# Nanobody variants against ribosomal protein bS20

The target was small ribosomal subunit protein bS20 from Halomonadaceae.

Target sequence: MANSKQARKRARQSEARRVLKSSQRSMARTFVKRVLKAIQTGDHSVAMTEFKKAQPVIDRIADKNVIAKKKAARIKSRLNARIKSLAA

Starting nanobody, numbered sequentially along the chain: ELQLVESGGGLVQAGGSLTVSCAASGSTSGIRRMGWSRQAPGKERELVAEIFNSGKINYADTVKGRFTISRDNAKNTLYLQMNSLKPEDTAMYYCAAFAYNPRTGFFRRYWGQGTQVTVSG

The predicted pose of the binder on its target:
């Protein structure tokens, strides 16, 4: 049985993948929080600047199946709607 | 509900000065930005000046150097000091506030009724 050596290798690889996905979700959350903070300033240009930075981050984690594509679309849609409420 | 009431409009000669004010009352805690817009007969309403809670200020190019926006947070009152007035500044001046609703996460825009500024000469 080669189970102990191969099992340890698979466990390390599985843990590395799990840590990577958690880091990617955390980074996307950070960018979303920056957009929300910018929205609360009441400044459309500041909010739009942060939204433009967040979009590719959200899109990339959806492309990597870290979050569902439908969830990514919902996040972007909700942020955009709030930003539009700032337009004067 | 948030209410905005402008005052201080009137008739002034070209080259003169005038201050208009806007008192905000009711649900004022959500306000993140306030400003002045104006509408002359036959024209679209245009932004004149705005001030953010951060202290950032924007002016329309047509009023830069002549108009000063300020806010007294203790009184929830917005001011527009207008110097070197021109007949082209004749308009109805409207106060606007953008208030954040924490329950919905959206902003709403509120308008006052306006105060007339007429510049003759």
């Amino acid at each position: 049985m080669a189970n102990s050596k191969q099992a340890r290798k698979r466990a390390r690889q599985s843990e590395a993948r799990r840590v990577l996905k958690s880091s990617q979700r955390s980074m996307a959350r950070t960018f979303v929080k920056r957009v929300l903070k910018a929205i609360q300033t009441g400044d459309h240009s500041v909010a739009m600047t942060e939204f433009k930075k967040a979009q590719p981050v959200i899109d990339r984690i959806a492309d990597k199946n870290v979050i569902a594509k439908k969830k990514a679309a919902r996040i972007k849609s909700r942020l955009n709607a709030r930003i539009k409420s700032l337009a004067a | 509900e948030l209410q905005l009431v402008e005052s201080g409009g009137g008739l002034v000669q070209a080259g003169g000065s005038l201050t208009v004010s806007c008192a905000a009352s009711g649900s004022t805690s959500g306000i993140r930005r306030m400003g002045w817009s104006r509408q002359a007969p036959g024209k679209e309403r245009e932004l004149v000046a705005e001030i953010f809670n951060s202290g950032k200020i924007n002016y329309a190019d047509t009023v830069k150097g002549r108009f000063t926006i300020s806010r007294d947070n203790a009184k929830n009152t917005l001011y527009l000091q207008m110097n070197s007035l021109k007949p082209e500044d004749t308009a109805m001046y409207y106060c606007a506030a953008f208030a954040y609703n924490p329950r919905t996460g959206f902003f709403r825009r509120y308008w006052g009724q306006g105060t007339q500024v007429t510049v003759s000469g």

All structures and binding outcomes here were computed predictions rather than measurements.

## The CDR3 and CDR2 loops

Variant 1 gave the binder arginine in place of Asn101, aspartate in place of Thr104 and methionine in place of Arg109. With these mutations, it was predicted to bind far worse than the starting design, which remained the baseline. The backbone of Thr104 had hydrogen-bonded to target Arg82, Arg109 had grazed target Ala87 and Ala88, and Asn101 had made no consistent contact. The variant could not be placed reliably on the target, a larger effect than those modest contacts explained.

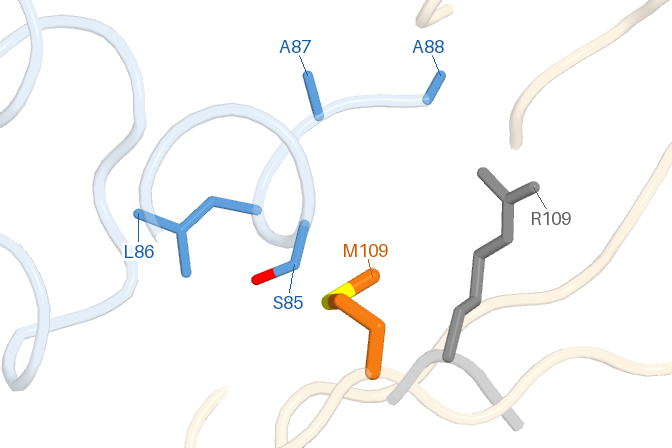
Methionine in place of Arg109 near target Ala87 and Ala88, with the old side chain gray, the new one orange and target residues blue. Here and below, any dashes link polar atoms that lie close in one sampled model; the discussion ignores those that don't recur across predictions.

Variant 2 carried histidine in place of Phe52, arginine in place of Lys56 and methionine in place of Phe107. I called it a heavy loss for predicted binding. In the baseline, Phe52 lay against target Gly42 and Asp43, Lys56 formed a salt bridge with that aspartate, and Phe107 spanned target Ile39, Gln40, Gly42, Ser85 and Leu86. No convincing complex emerged. Replacing both phenyl rings may have removed too much packing, but no single mutation could be blamed.

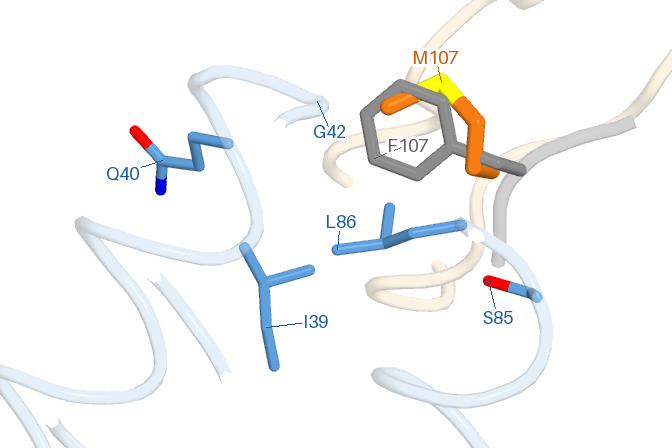
Methionine in place of Phe107, with target Ile39, Gln40, Gly42, Ser85 and Leu86.

Variant 3 had lysine in place of Phe52, aspartate in place of Lys56 and leucine in place of Tyr100. Against the target, it performed far worse than the baseline in the prediction, and its position was uncertain. Aspartate at 56 would face target Asp43 with a like charge, plausibly turning attraction into repulsion. The aromatic contacts of Phe52 with the target loop and Tyr100 with target Gln40 were removed too, so charge was only one candidate.

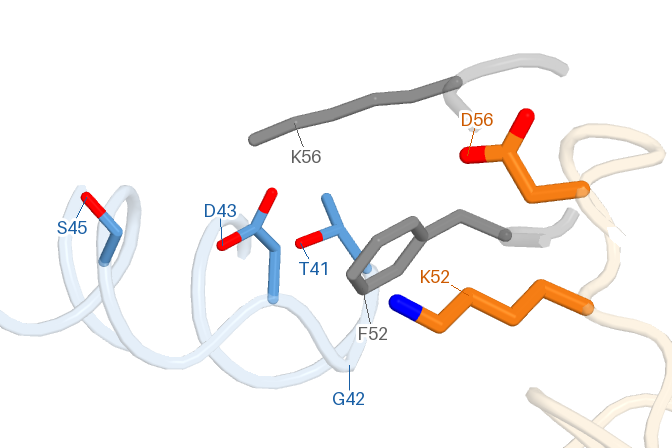
Lysine in place of Phe52 and aspartate in place of Lys56, near target Gly42 and Asp43.

Variant 4 combined glutamine in place of Tyr100, leucine in place of Phe106 and serine in place of Phe107. As modelled, it engaged the target more strongly than the baseline did, and all three mutations were carried forward. Leu106 kept the old ring's contacts with Ala81, Arg82 and Ser85 on the target's C-terminal helix. Ser107 gave up broad packing but still touched target Ser85 and bonded to it through the backbone. Gln100 lost the tyrosine's contact with target Gln40.

Elsewhere, binder Asn53 gained hydrogen bonds to the backbone of target Gln40 and Thr41 and settled against the latter. Bonds from binder Arg32 to target Gln40 and from binder Thr104 to target Arg82 disappeared. A slimmer CDR3 may have let CDR2 sit closer, though the credit belonged to the set.

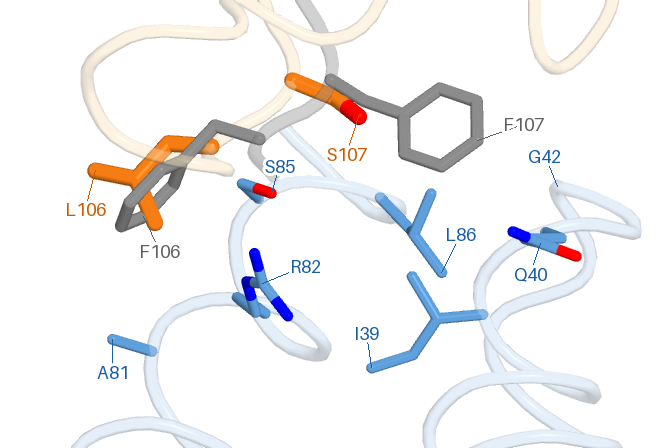
Serine in place of Phe107 and leucine in place of Phe106, with target Gln40, Ala81, Arg82, Ser85 and Leu86.

## CDR1 and the neighboring loops

Variant 5 introduced leucine in place of Arg32, which was predicted to raise binding and joined the baseline. The arginine had rested against target Gln40 and Leu86, without its original hydrogen bond. Leucine lay against target Gln40 and Gly42, while binder Phe98 gained contact with target Leu86 and binder Gln100 bonded to target Gln40. A compact hydrophobic side chain probably suited this helix end better than a long charged one with no polar partner.

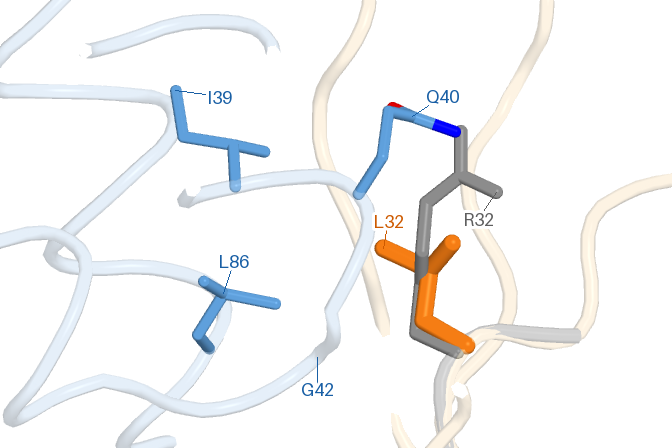
Leucine in place of Arg32, with target Gln40, Gly42 and Leu86.

Variant 6 had glycine in place of Lys56, tyrosine in place of Phe98 and tyrosine in place of Arg109. With these present, the binder was expected to bind far worse, and they were dropped. The baseline residues had supplied, respectively, the salt bridge to target Asp43, packing against target Leu86 and Ala88, and a hydrogen bond to that alanine's backbone. No dependable binding arrangement remained. The missing salt bridge or crowding at the target's C-terminus could have been responsible.

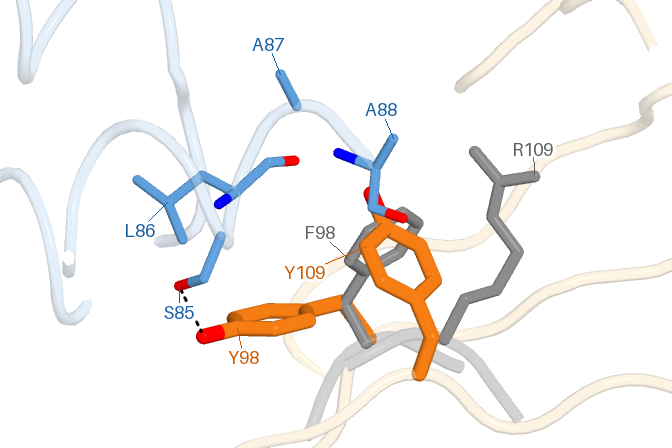
Tyrosines in place of Phe98 and Arg109, beside target Ser85 through Ala88.

## CDR3 along the C-terminal helix

Variant 7 restored phenylalanine in place of Leu106. I counted it a loss for predicted binding, and leucine stayed. The ring reached target Ala81 and Arg82 but no longer Ser85, and a new backbone hydrogen bond from binder Gly105 to target Arg82 did not compensate. In this background, branched leucine appeared to follow the helix surface better than a flat ring.

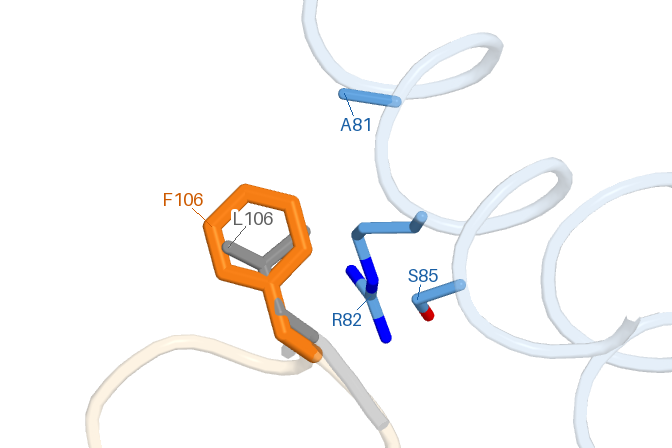
Phenylalanine in place of Leu106, with target Ala81, Arg82 and Ser85.

Variant 8, with threonine in place of Ser107, performed about on par with the baseline in the prediction and was not kept. Threonine preserved the backbone bond and packing with target Ser85 and also reached target Leu86. Binder Phe98 meanwhile lost that same leucine, so the extra methyl group may simply have traded one contact for another.

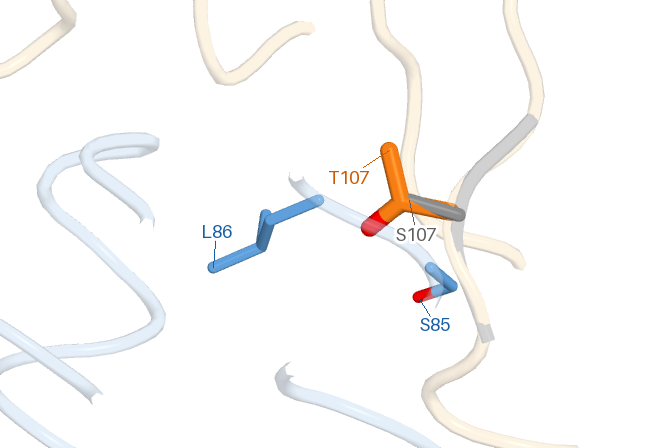
Threonine in place of Ser107, with target Ser85 and Leu86.

Variant 9, with serine in place of Leu106, was computed to engage the target far less strongly than the baseline did. Where leucine had covered target Ala81, Arg82 and Ser85, serine only brushed the last. The alanine methyl and the arginine's carbon chain offer a nonpolar surface, which a small polar residue probably could not cover. Leucine was retained.

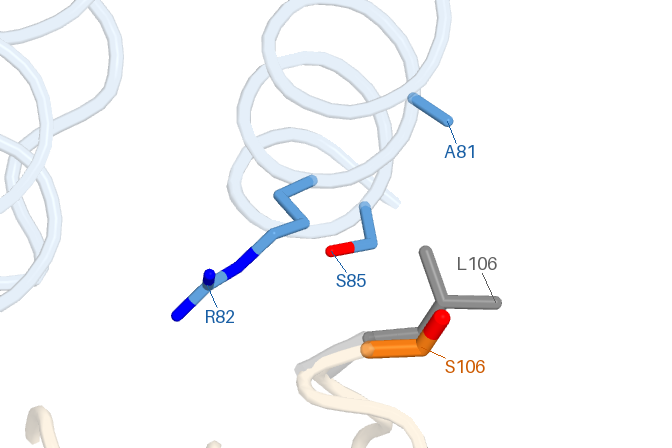
Serine in place of Leu106, with target Ala81, Arg82 and Ser85.

## Around target Gly42 and Arg82

Variant 10 introduced tyrosine in place of Arg33, valine in place of Phe52 and phenylalanine in place of Ser54. Together they lowered predicted binding sharply and were discarded. Arg33 had hydrogen-bonded to the backbone of target Gly42 and Leu86, Phe52 had covered target Gly42 and Asp43, and Ser54 had touched target Thr41. The variant had no trustworthy placement, so lost bonds could not be separated from altered packing.

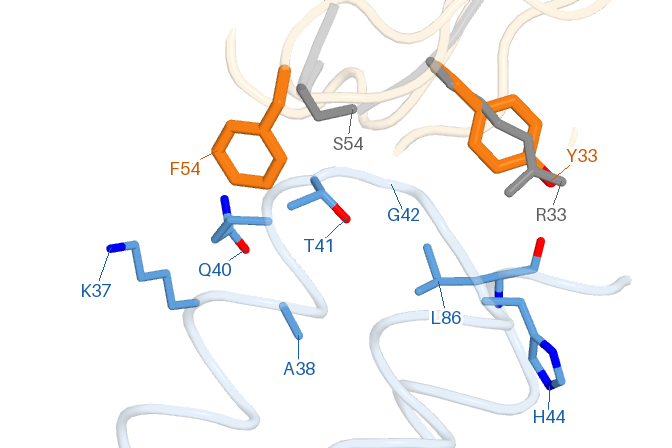
Tyrosine in place of Arg33 and phenylalanine in place of Ser54, overlaid on the baseline's pose near target Thr41, Gly42 and Leu86.

Variant 11 had lysine in place of Gly105. With it, the binder was predicted to bind about the same, and glycine stayed. Lysine lay against target Arg82, which glycine had only skimmed, but binder Arg109 lost its bond to target Ala88. That loss, or the proximity of like charges, may have offset the added contact.

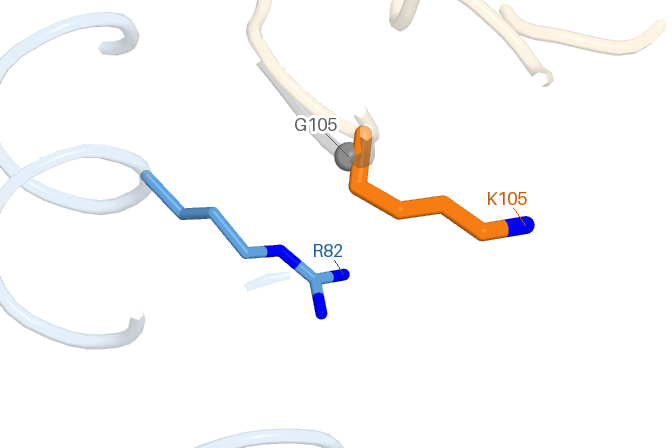
Lysine in place of Gly105, beside target Arg82.

Variant 12 put serine in place of Arg33. I judged it a severe loss for predicted binding, and arginine stayed. This mutation alone left the binder without a well-defined position on the target. Arginine's long side chain ends in several hydrogen-bond donors, suited to bridging the backbone carbonyls of target Gly42 and Leu86. Serine was presumably too short to connect that loop and helix.

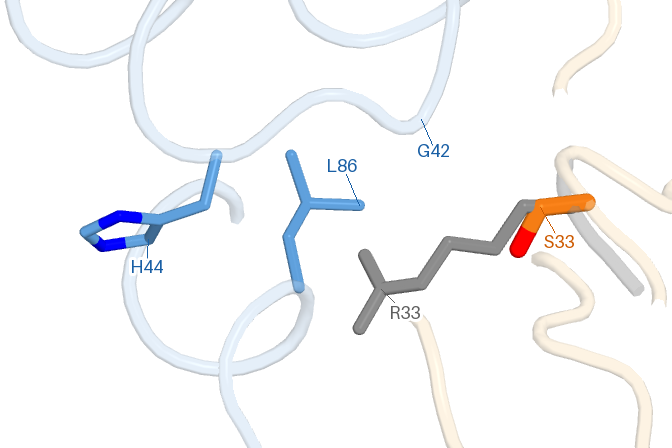
Serine in place of Arg33, with target Gly42, His44 and Leu86.

## CDR3 near target Ser85 and Leu86

Variant 13, with glycine in place of Ser107, performed worse against the target than the baseline in the model and was set aside. The backbone bond to target Ser85 survived, but neither position 107 nor binder Leu106 still packed against that residue. Binder Phe98 picked up target Ser85 and lost target Ala88. A small side chain here seemed to help seat the loop, which glycine may have made too flexible.

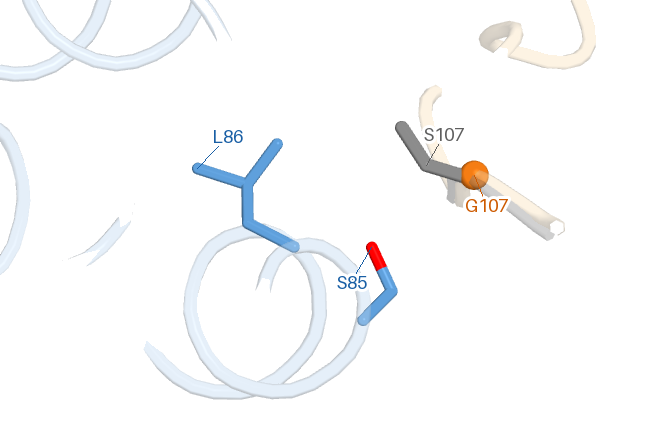
Glycine in place of Ser107, with target Ser85 and Leu86.

Variant 14, with leucine in place of Phe98, was predicted to engage the target more strongly and became the baseline. Leucine kept the contact with target Leu86 and gave up target Ala88. Nothing new formed, so the contacts did not explain the gain, although a smaller hydrophobe may have fitted more easily at the helix end.

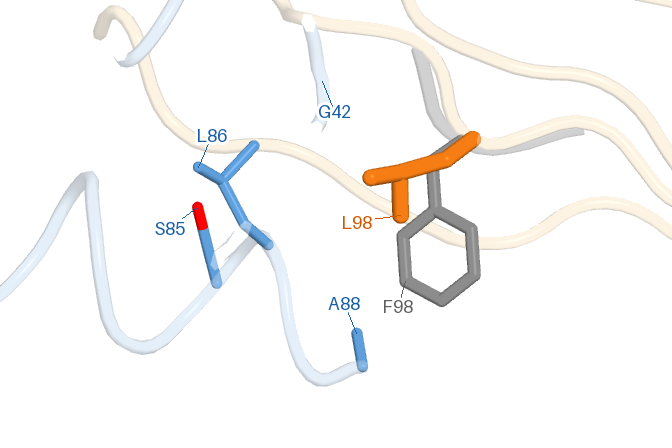
Leucine in place of Phe98, with target Gly42, Ser85, Leu86 and Ala88.

Variant 15 introduced glutamate in place of Thr104, glutamine in place of Gly105 and tryptophan in place of Leu106. The set greatly lowered computed binding and was not adopted. Glu104 found no steady partner, though threonine had grazed target Arg82, while Gln105 gained packing and a backbone bond with that arginine. Trp106 kept only a faint touch on target Ser85. Binder Ser107 exchanged packing for extra hydrogen bonds to that serine, and binder Leu32 lost target Gly42. The new polar contacts apparently could not replace the lost packing, though tryptophan was not tested alone.

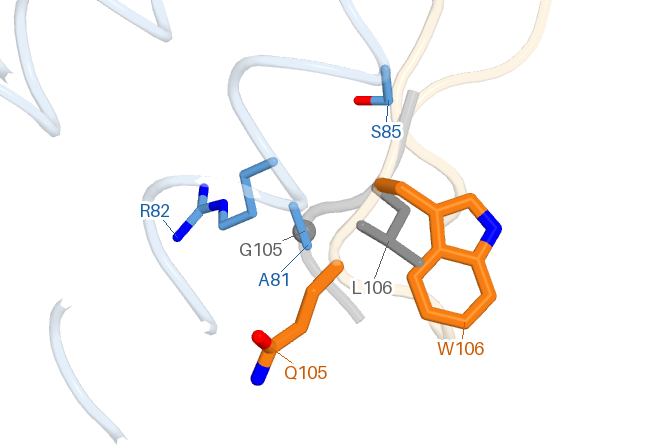
Tryptophan in place of Leu106 and glutamine in place of Gly105, with target Ala81, Arg82 and Ser85.

Variant 16 had tyrosine in place of Gly105. With this mutation, expected binding was about unchanged, and the baseline stood. Like lysine earlier, tyrosine turned a glancing contact with target Arg82 into a fuller one. The position seemed to have room for large side chains without rewarding them.

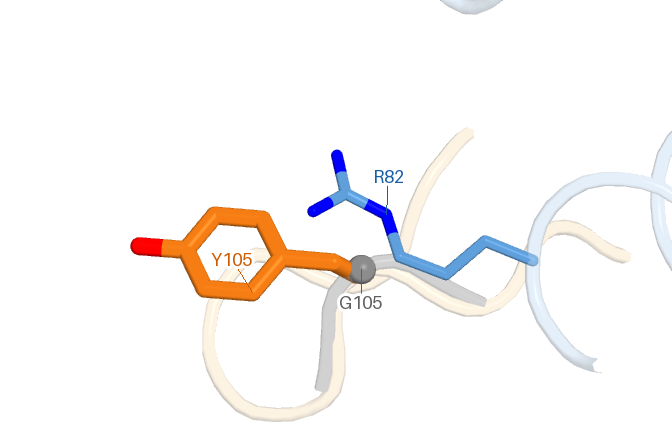
Tyrosine in place of Gly105, beside target Arg82.

## Contacts with target Thr41, Ala88 and Ser85

Variant 17 put threonine in place of Ser54. I called it neutral for predicted binding, and serine remained. Both residues lay against target Thr41. Binder Asn53 lost its packing and backbone bond with that threonine, suggesting that those contacts were dispensable or compensated.

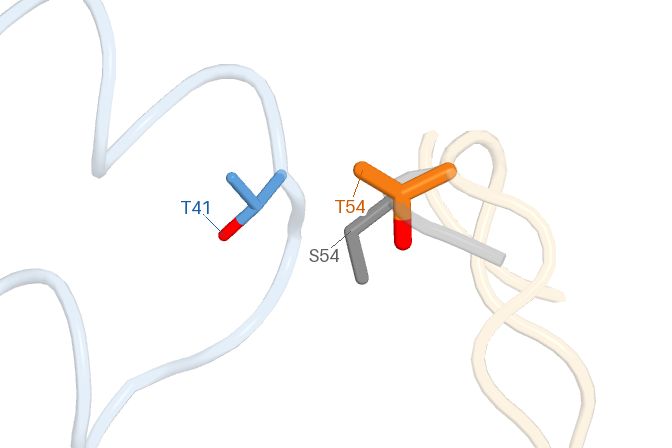
Threonine in place of Ser54, beside target Thr41.

Variant 18, with serine in place of Arg109, performed roughly level with the baseline in the prediction and was not carried forward. Serine still hydrogen-bonded to the backbone of target Ala88 but no longer packed there. Arginine's length and charge appeared to add little.

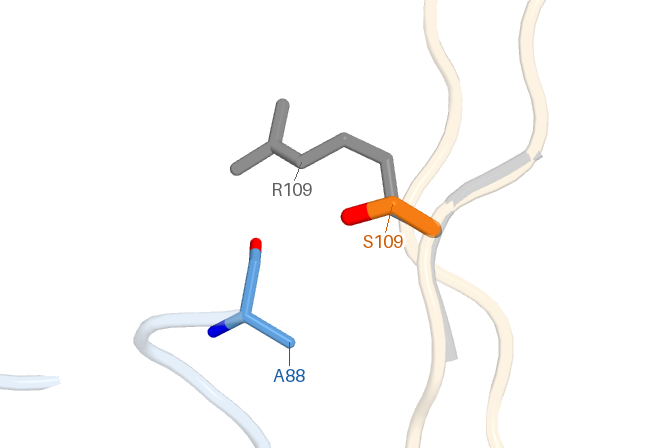
Serine in place of Arg109, beside target Ala88.

Variant 19, with arginine in place of Ser107, was modelled as engaging the target far less strongly than the baseline did and was rejected. Serine had sat against target Ser85 and bonded to it through the backbone, whereas arginine yielded no credible complex. Bulk alone was an incomplete explanation, since phenylalanine had fitted here in the starting design. A positive charge near hydrophobic target Ile39 and Leu86 may also have been costly.

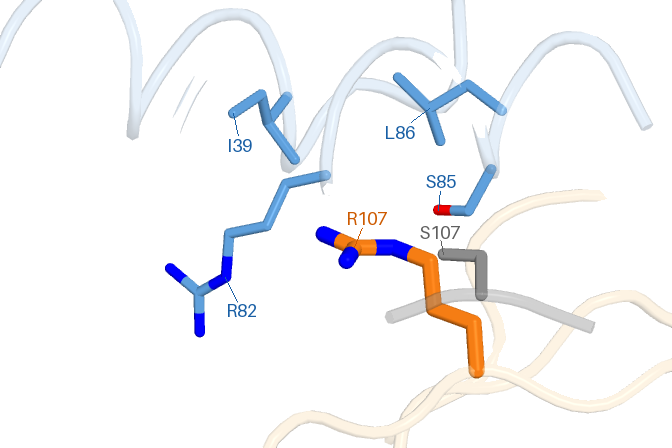
Arginine in place of Ser107, with target Ile39, Arg82, Ser85 and Leu86.

## The whole interface

The best design was variant 14, which differed from the start at Leu32, Leu98, Gln100, Leu106 and Ser107. It was predicted to bind far better than the starting nanobody, with moderate confidence in its modelled interface.

Final sequence: ELQLVESGGGLVQAGGSLTVSCAASGSTSGILRMGWSRQAPGKERELVAEIFNSGKINYADTVKGRFTISRDNAKNTLYLQMNSLKPEDTAMYYCAALAQNPRTGLSRRYWGQGTQVTVSG

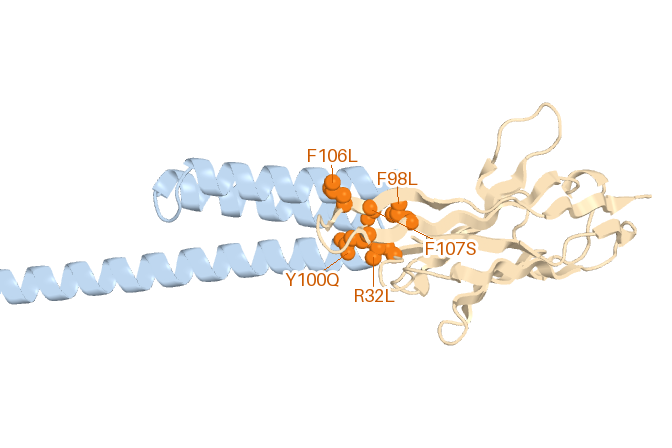
The final complex, with the target pale blue, the binder pale orange and side chains differing from the start as orange spheres.

The predictions favored a binder that held both the target's Gln40 to Asp43 segment and its C-terminal helix. Binder Arg33 linked them through hydrogen bonds to the target backbone. Leucine was preferred at binder position 32 against target Gln40 and Gly42, at 98 against target Leu86, and at 106 across target Ala81, Arg82 and Ser85. Binder position 107 suited a small side chain, serine or threonine. Binder Phe52 and Lys56 looked worth preserving opposite target Asp43, although they were only changed in combinations. Binder positions 54, 105 and 109 tolerated the single mutations tried, without gain.

The predictions disfavored serine at binder positions 33 and 106, phenylalanine at 98 and 106, and glycine or arginine at 107. Tryptophan at 106 and aspartate at 56 were suspect on weaker evidence. Overall, they rewarded well-fitted, medium-sized hydrophobic side chains alongside the bridging arginine more than added bulk.